# A nanobody against the helical face of TsaE

The target is the bacterial tRNA threonylcarbamoyladenosine biosynthesis protein TsaE.

Target sequence: MGALESLNLHLRGADATRTLGERIAALLSPGDFVGLSGDLGAGKTTLVRSICEALGVPRERIASPTFAIVHPYEGGRLPVWHADLYRLGDEDELFETGFFELRESGGVLLVEWIERIPAAAPEEWLHVELRHVDEESREARIRGHGARGEALVRALRRPA

Starting nanobody: QVQLAESGGGLVQAGGSLRLSCAASGRTSSLAIMGWFRQAPGKERDFVAGILLKMGLTYYADSVKGRFTITRDNYKNTLYLQMDSLKPEDTAVYYCKGLLRLGGPGDFADVWGQGTLVTVSS

Co-folded model of the target and the binder:
């Protein structure tokens, strides 16, 4: 039985989160799932924005109104479904949103507050845990689940 | 228990338009996603466009954005693909696909139509 692949990064300076987002975006394929965890202000939304911009999603689309739980982002090289689970109570509420159908669409899911509903994650996914350190820095703990998730972590370990 | 039947294929000159139809019958309330795929001779079946039926959200392959539009007629259980500015590389057999809910989270199955041929001549 193999251990989870993991990578710990110290994100220092204004551009470090953007650079991580660019690296992740370069590796994404249809159907990939990126789950983000961490407290409010830890940088989850900033990382999602960076990934979407690196995929070529027009910036104006990323700032869509927030009444829906899931935001579709088109215009980049892959369809992106951005979900925020913060206000959901449980798996039954998530099911009613149509979330599990999104996992079958072939787009990329970027899911904030994944720890709120662990059942939202598939068998194969990338988990990015962000933690606030100070005003200039964050830590990212990145773990791969399943063969695809582990392959993503291995690719992220390698220098550009 | 769900059947999909495509129609509307044919021969068209480059720059022209066609509209494909996919009529769904049977237990259509179980459909979660409908979409279009295409297969050119000697190639793999490629995604073209899809719609998530519950959310009403549409999405497209990069190669057809701005030229193709997927729509749905709620009254007739029919999915449409409007294809404009057609190019010879759009020549393919076009397949309608449905994703069926089987009863629980993550429990889905595919259903496919028989396909309709689109030929775009230069």
């Amino acid at each position: 039985m193999g251990a989870l692949e993991s990578l710990n990064l110290h994100l220092r300076g204004a551009d470090a989160t953007r650079t991580l987002g660019e690296r992740i975006a370069a590796l994404l394929s249809p159907g990939d799932f990126v789950g983000l965890s961490g407290d409010l202000g830890a940088g989850k939304t900033t990382l999602v924005r960076s990934i979407c911009e690196a995929l070529g999603v027009p910036r104006e689309r990323i700032a869509s109104p927030t009444f829906a739980i899931v935001h579709p982002y088109e215009g980049g090289r892959l369809p992106v479904w951005h979900a925020d689970l913060y206000r959901l109570g449980d798996e039954d509420e998530l099911f009613e949103t149509g979330f599990f159908e999104l996992r079958e669409s072939g787009g990329v899911l970027l899911v904030e507050w994944i720890e709120r509903i662990p059942a939202a994650a598939p068998e194969e996914w990338l988990h990015v845990e962000l933690r606030h350190v100070d005003e200039e820095s964050r830590e990212a703990r990145i773990r791969g689940h399943g063969a695809r998730g582990e392959a993503l972590v291995r690719a992220l370990r390698r220098p550009a | 228990q769900v059947q999909l039947a495509e129609s509307g294929g044919g021969l068209v000159q480059a720059g022209g338009s066609l509209r494909l139809s996919c009529a769904a019958s049977g237990r259509t309330s179980s459909l979660a996603i409908m979409g279009w795929f295409r297969q050119a001779p000697g190639k793999e079946r490629d995604f073209v466009a899809g719609i998530l039926l519950k959310m009403g959200l549409t999405y497209y392959a990069d190669s057809v954005k701005g030229r193709f539009t997927i729509t749905r007629d709620n009254y007739k259980n029919t999915l449409y693909l409007q294809m404009d500015s057609l190019k010879p590389e759009d020549t393919a057999v076009y397949y309608c696909k449905g994703l069926l809910r089987l009863g629980g989270p993550g429990d889905f199955a595919d259903v496919w139509g028989q396909g309709t041929l689109v030929t775009v001549s230069s």

Residues are numbered sequentially along each chain, not by an antibody scheme. Every structure and binding outcome here is computed, and none is measured.

The starting nanobody sits across a helical stretch of TsaE and the neighbouring strands. From its CDR1 loop, Ala32 and Ile33 touch target Glu101 and Ser105. In CDR2, Leu52, Met55, Leu57 and Tyr59 cover a largely nonpolar patch formed by target Val70, Pro72, Pro79, Trp81 and Leu102. In CDR3, Pro105 and Phe108 lie by target Phe95 and Phe100. Binder Lys54 and Arg101 form salt bridges with target Glu96 and Glu101, respectively.

Each design makes replacements in the incumbent, the best design so far, and is compared with it.

## The CDR2 tip and CDR3 along the helices

Met55Ala, in CDR2, comes out far behind in the prediction. The methionine reaches target Val70, Gly98 and Leu102, whereas the alanine design finds no reliable binding pose. A lone methyl group probably leaves this nonpolar space unfilled. Met55 stays.

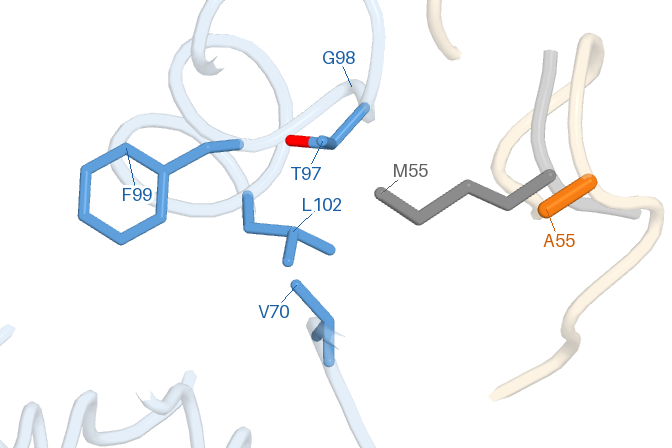
Met55Ala near target Val70, Gly98 and Leu102, with the old side chain gray, the new one orange and target residues blue. The close-ups each come from a single predicted structure, whose polar contacts are dashed; the text counts only contacts that most of the models share.

Lys54Arg in CDR2 and Pro105Tyr in CDR3 together come out ahead in the prediction. Lys54 bonds to both the carboxylate and the backbone of target Glu96, while Arg54 makes its salt bridge with target Glu101. Tyr105 keeps the proline's contacts with target Phe95 and Phe100, extends to Glu91 and Asp92, and hydrogen-bonds to Asp92. A ring with a polar tip plausibly suits this border between aromatic and acidic residues, though either replacement could account for the gain. The pair becomes part of the incumbent.

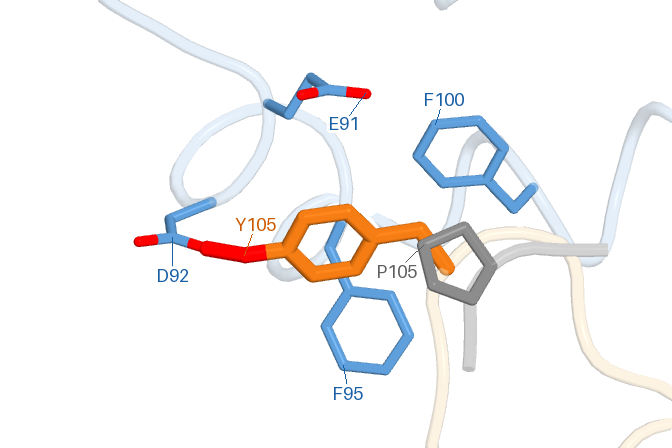
Pro105Tyr with target Glu91, Asp92, Phe95 and Phe100.

## CDR3, CDR1 and the surface around target Glu101

With Phe108Glu in CDR3, the design falls far behind in the prediction. Phe108 rests against target Phe100, Glu101 and Glu104, and without it the model cannot place the binder with confidence. The likely cause is twofold: aromatic packing disappears, and a negative charge arrives beside two others.

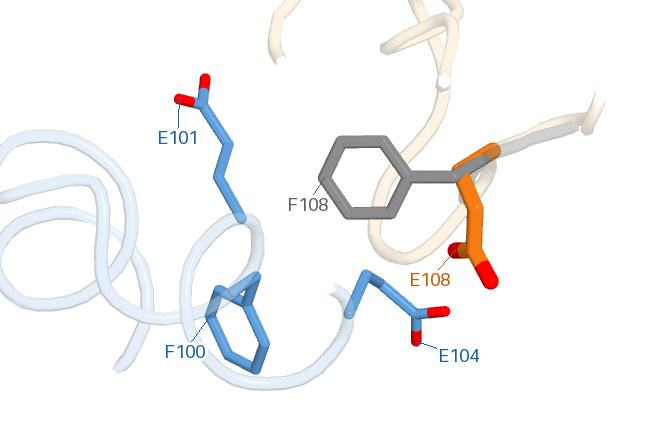
Phe108Glu, laid onto the earlier design's pose, with target Phe100, Glu101 and Glu104.

Ile33Arg in CDR1 with Leu52Ile in CDR2 also comes out far behind in the prediction. In the incumbent, Ile33 touches target Ser105 and Leu52 lies on target Trp81 and Leu102; the new design has no dependable pose. Arginine may be too long for its site, or isoleucine may branch too near the backbone, but the two effects cannot be separated.

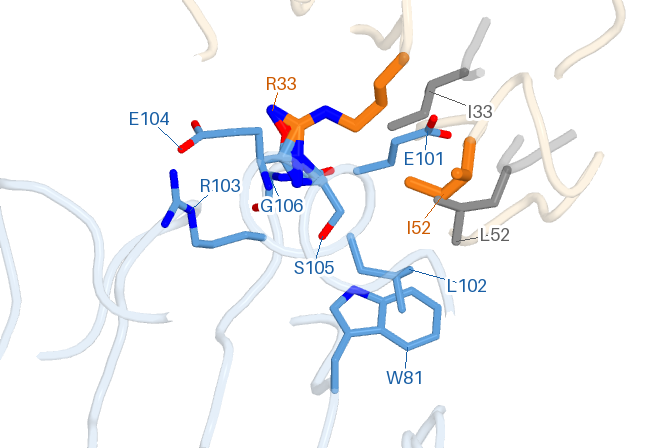
Ile33Arg and Leu52Ile with target Trp81 and the stretch from Glu101 to Gly106.

Combining Tyr105Pro with Phe108Glu puts the design far behind in the prediction, again without a settled pose. It removes both CDR3 rings that meet target Phe100, along with the hydroxyl that bonds to target Asp92. Since Phe108Glu alone is enough to upset the pose, this says little about the proline.

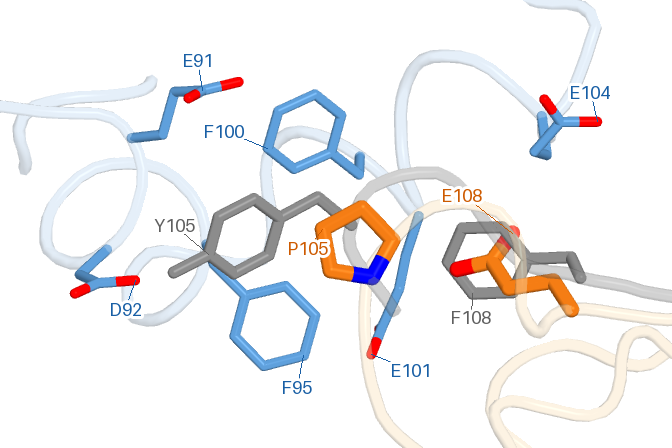
Tyr105Pro and Phe108Glu, laid onto the earlier design's pose, with target Glu91, Asp92, Phe95, Phe100, Glu101 and Glu104.

## CDR2 and its neighbours, from helix to strand

The prediction places Arg54Tyr with Tyr59Ser, both in CDR2, far behind. Arg54 supplies a salt bridge to target Glu101. Tyr59 covers target Pro79, Trp81 and Ser105 and hydrogen-bonds to the Ser105 backbone. A neutral tyrosine cannot form the salt bridge, and serine is presumably too short to stand in for a ring. Either loss might explain why no trustworthy pose emerges.

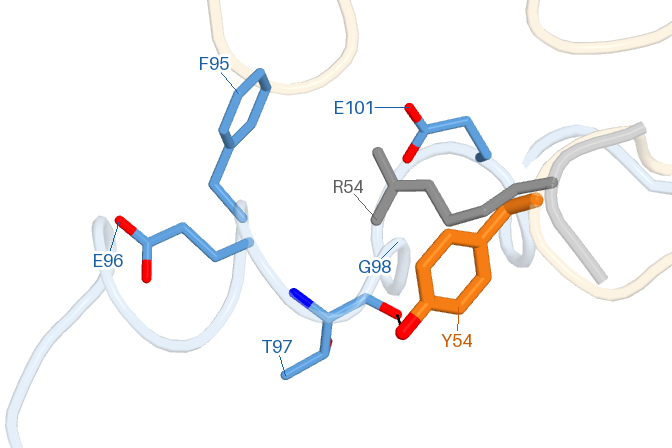
Arg54Tyr with target Phe95, Glu96, Thr97, Gly98 and Glu101.

A design carrying Met55Ala and Tyr105Pro comes out far behind in the prediction and cannot be positioned reliably. It gives up the methionine's contact with target Leu102 and the tyrosine's reach to target Glu91 and Asp92. The starting design tolerates Pro105 but not Ala55, so the alanine is the likelier cause.

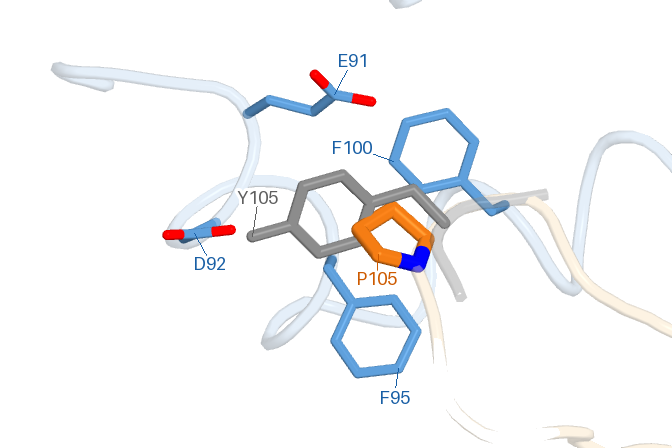
Tyr105Pro with target Glu91, Asp92, Phe95 and Phe100.

Tyr59Lys on its own lands far behind in the prediction, with no convincing pose. Lysine has length, but it offers no flat face to target Pro79 and Trp81 and brings charge to a mostly nonpolar spot. Taken with the serine design, this suggests that the tyrosine's ring, perhaps with its hydrogen bond, holds this side of the interface.

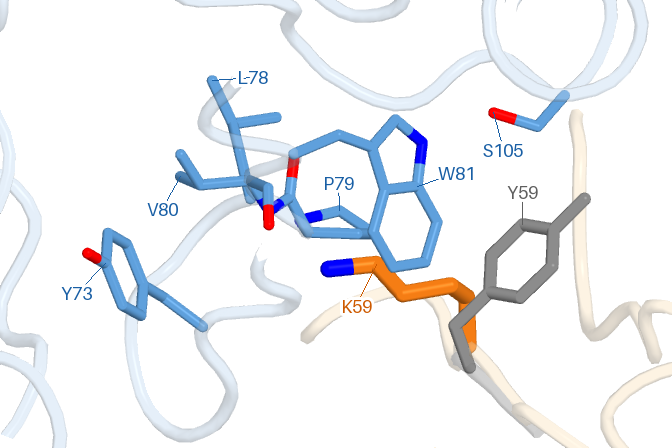
Tyr59Lys, laid onto the earlier design's pose, with target Tyr73, Pro79, Trp81 and Ser105.

Leu57Asp in CDR2, paired with Leu99Trp in CDR3, finishes far behind in the prediction. Leu57 lies against target Pro72 and Trp81, and Leu99 against target Glu104; the altered binder has no well-defined pose. Burying a carboxylate against two rings should be costly, and tryptophan may crowd its site, so neither can be singled out. The incumbent remains the Arg54 and Tyr105 design.

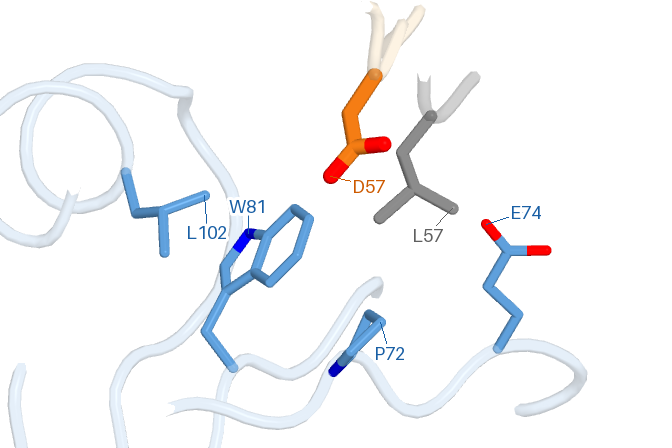
Leu57Asp with target Pro72, Glu74, Trp81 and Leu102.

## Around target Phe100 and Trp81

Gly104Glu and Tyr105Trp, neighbours in CDR3, come out behind in the prediction. Neither glycine nor glutamate at binder position 104 makes a lasting target contact. Trp105 still meets target Glu91, Asp92 and Phe95, but loses the contact with Phe100 and the hydrogen bond to Asp92. Tyrosine may simply fit better, although the glutamate could also stiffen the loop or be repelled by the acidic surface.

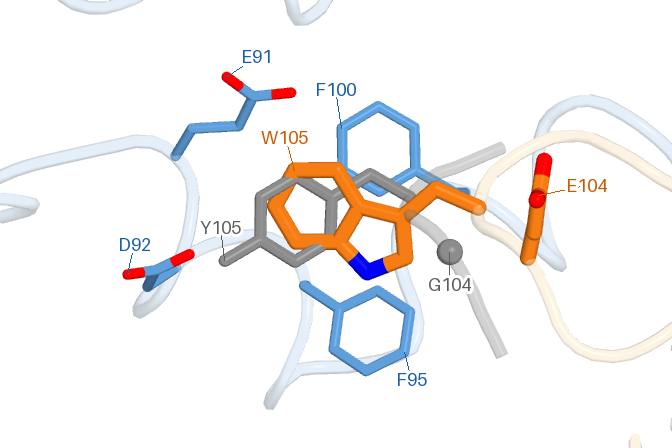
Tyr105Trp and Gly104Glu with target Glu91, Asp92, Phe95 and Phe100.

Leu57Phe moves the design ahead in the prediction. Phenylalanine has the same partners as leucine, target Pro72 and Trp81, and its broader, flat surface probably matches their rings more closely. Elsewhere, binder Ile33 gains contact with target Glu104, and binder Arg54 with target Gly98, which hints at a small resettling of the interface. This design is the new incumbent.

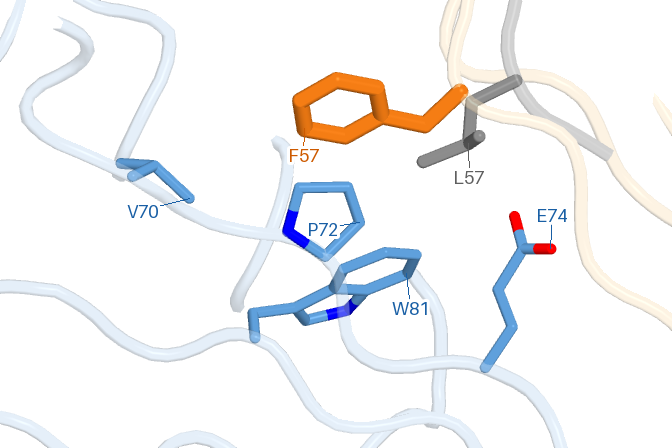
Leu57Phe with target Val70, Pro72, Glu74 and Trp81.

Leu52Val comes out behind in the prediction. Leucine spans target Trp81, Glu101 and Leu102, while valine reaches only Leu102, and binder Ile33 loses its contact with target Glu104. Both side chains are hydrophobic, so the difference seems to lie in reach and branching. Leu52 is retained.

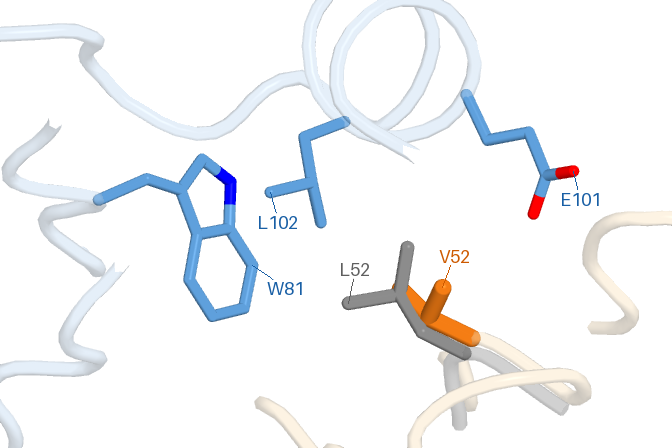
Leu52Val with target Trp81, Glu101 and Leu102.

Gly106Trp with Phe108Gln, both in CDR3, drops far behind in the prediction and yields no credible pose. Gly106 only grazes target Phe100, and a tryptophan there may clash or distort the loop. Glutamine, like the earlier glutamate, removes the ring that covers target Phe100, Glu101 and Glu104. That fits a need for aromatic packing at binder position 108, though the tryptophan prevents a firm conclusion.

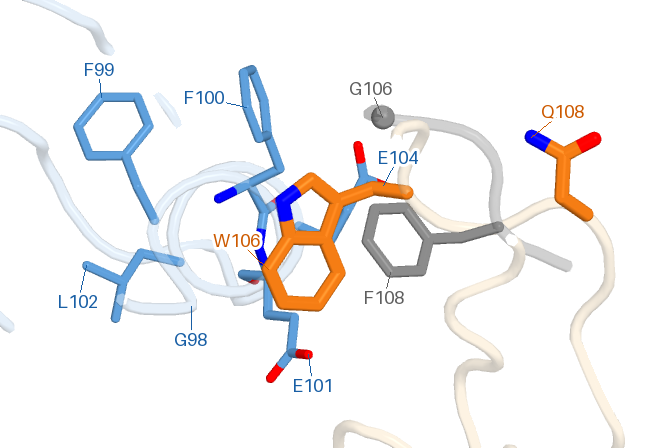
Phe108Gln and Gly106Trp, laid onto the earlier design's pose, with target Phe100, Glu101, Leu102 and Glu104.

## CDR2 and CDR3 near target Glu74, Leu102 and Glu104

Thr58Lys, in CDR2, comes out about level in the prediction. Threonine and lysine alike only brush target Glu74, and no salt bridge appears. An opposite charge nearby seems to add little when the side chain sits at the rim. The incumbent keeps Thr58.

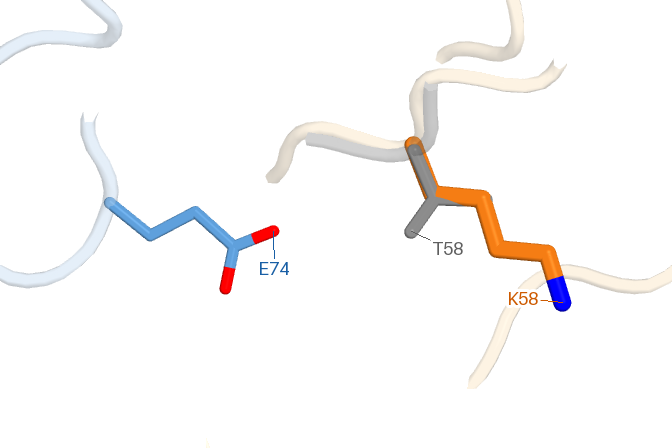
Thr58Lys with target Glu74.

Met55Leu in CDR2 and Leu99Val in CDR3 together come out ahead in the prediction. Leu55 preserves the methionine's contacts with target Gly98 and Leu102, perhaps filling the space with less flexibility. Val99 largely withdraws from target Glu104. Binder Phe57 now also reaches target Leu102, and framework Lys65 gains a hydrogen bond to the backbone of target Gly75.

Against that, binder Arg54 loses its contact with target Gly98 and a hydrogen bond to the Glu96 backbone, and binder Asp110 comes close to the like charge of target Glu104. These mixed shifts do not clearly explain the gain or assign it to one replacement. Both are carried forward.

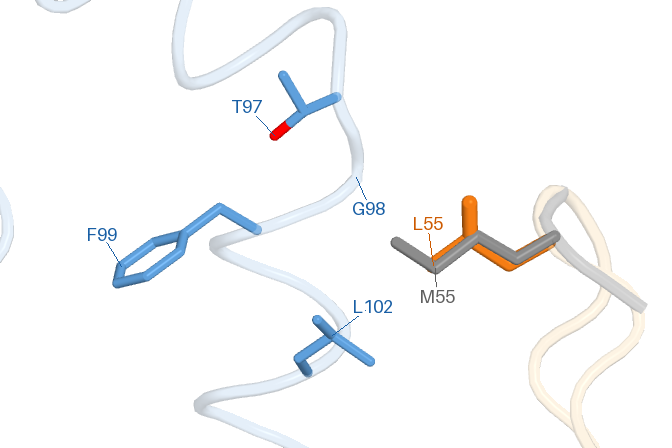
Met55Leu with target Thr97, Gly98, Phe99 and Leu102.

## The assembled interface

The best design overall carries Lys54Arg, Met55Leu, Leu57Phe, Leu99Val and Pro105Tyr. It comes out far ahead of the starting nanobody in the prediction, with a confidently modelled interface.

Final sequence: QVQLAESGGGLVQAGGSLRLSCAASGRTSSLAIMGWFRQAPGKERDFVAGILLRLGFTYYADSVKGRFTITRDNYKNTLYLQMDSLKPEDTAVYYCKGVLRLGGYGDFADVWGQGTLVTVSS

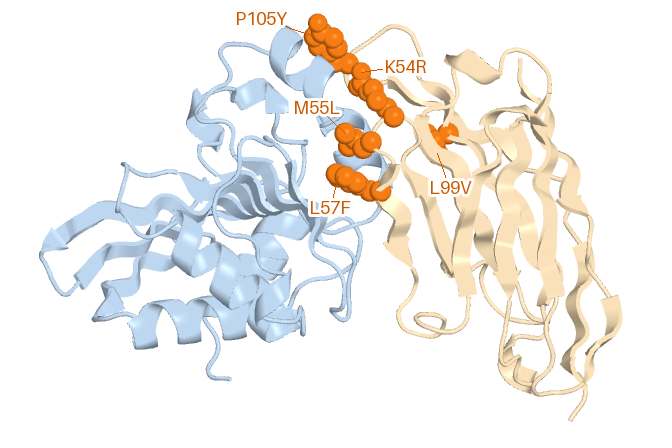
The whole final complex, with the target pale blue, the binder pale orange and the side chains that differ from the start as orange spheres.

## What TsaE asks of a binder

The predictions favor well-fitted cover for two hydrophobic patches. Around target Pro72, Pro79, Trp81 and Leu102, they favor leucine at binder position 52, leucine or methionine at 55, phenylalanine at 57 and tyrosine at 59. Around target Phe95 and Phe100, they favor phenylalanine at binder position 108 and, on evidence from paired replacements, a tyrosine at 105 that also hydrogen-bonds to target Asp92.

The best design answers target Glu101 with binder Arg54 and Arg101, although the value of neither salt bridge is isolated. Binder position 58 accepts threonine or lysine about equally.

The clearest things to avoid are shortening the side chains at binder positions 52 and 55 and exchanging the rings at 59 and 108 for charged groups. Added bulk at 33, 99 or 106 and acidic residues at 57 or 104 are also suspect, but appear only alongside other replacements.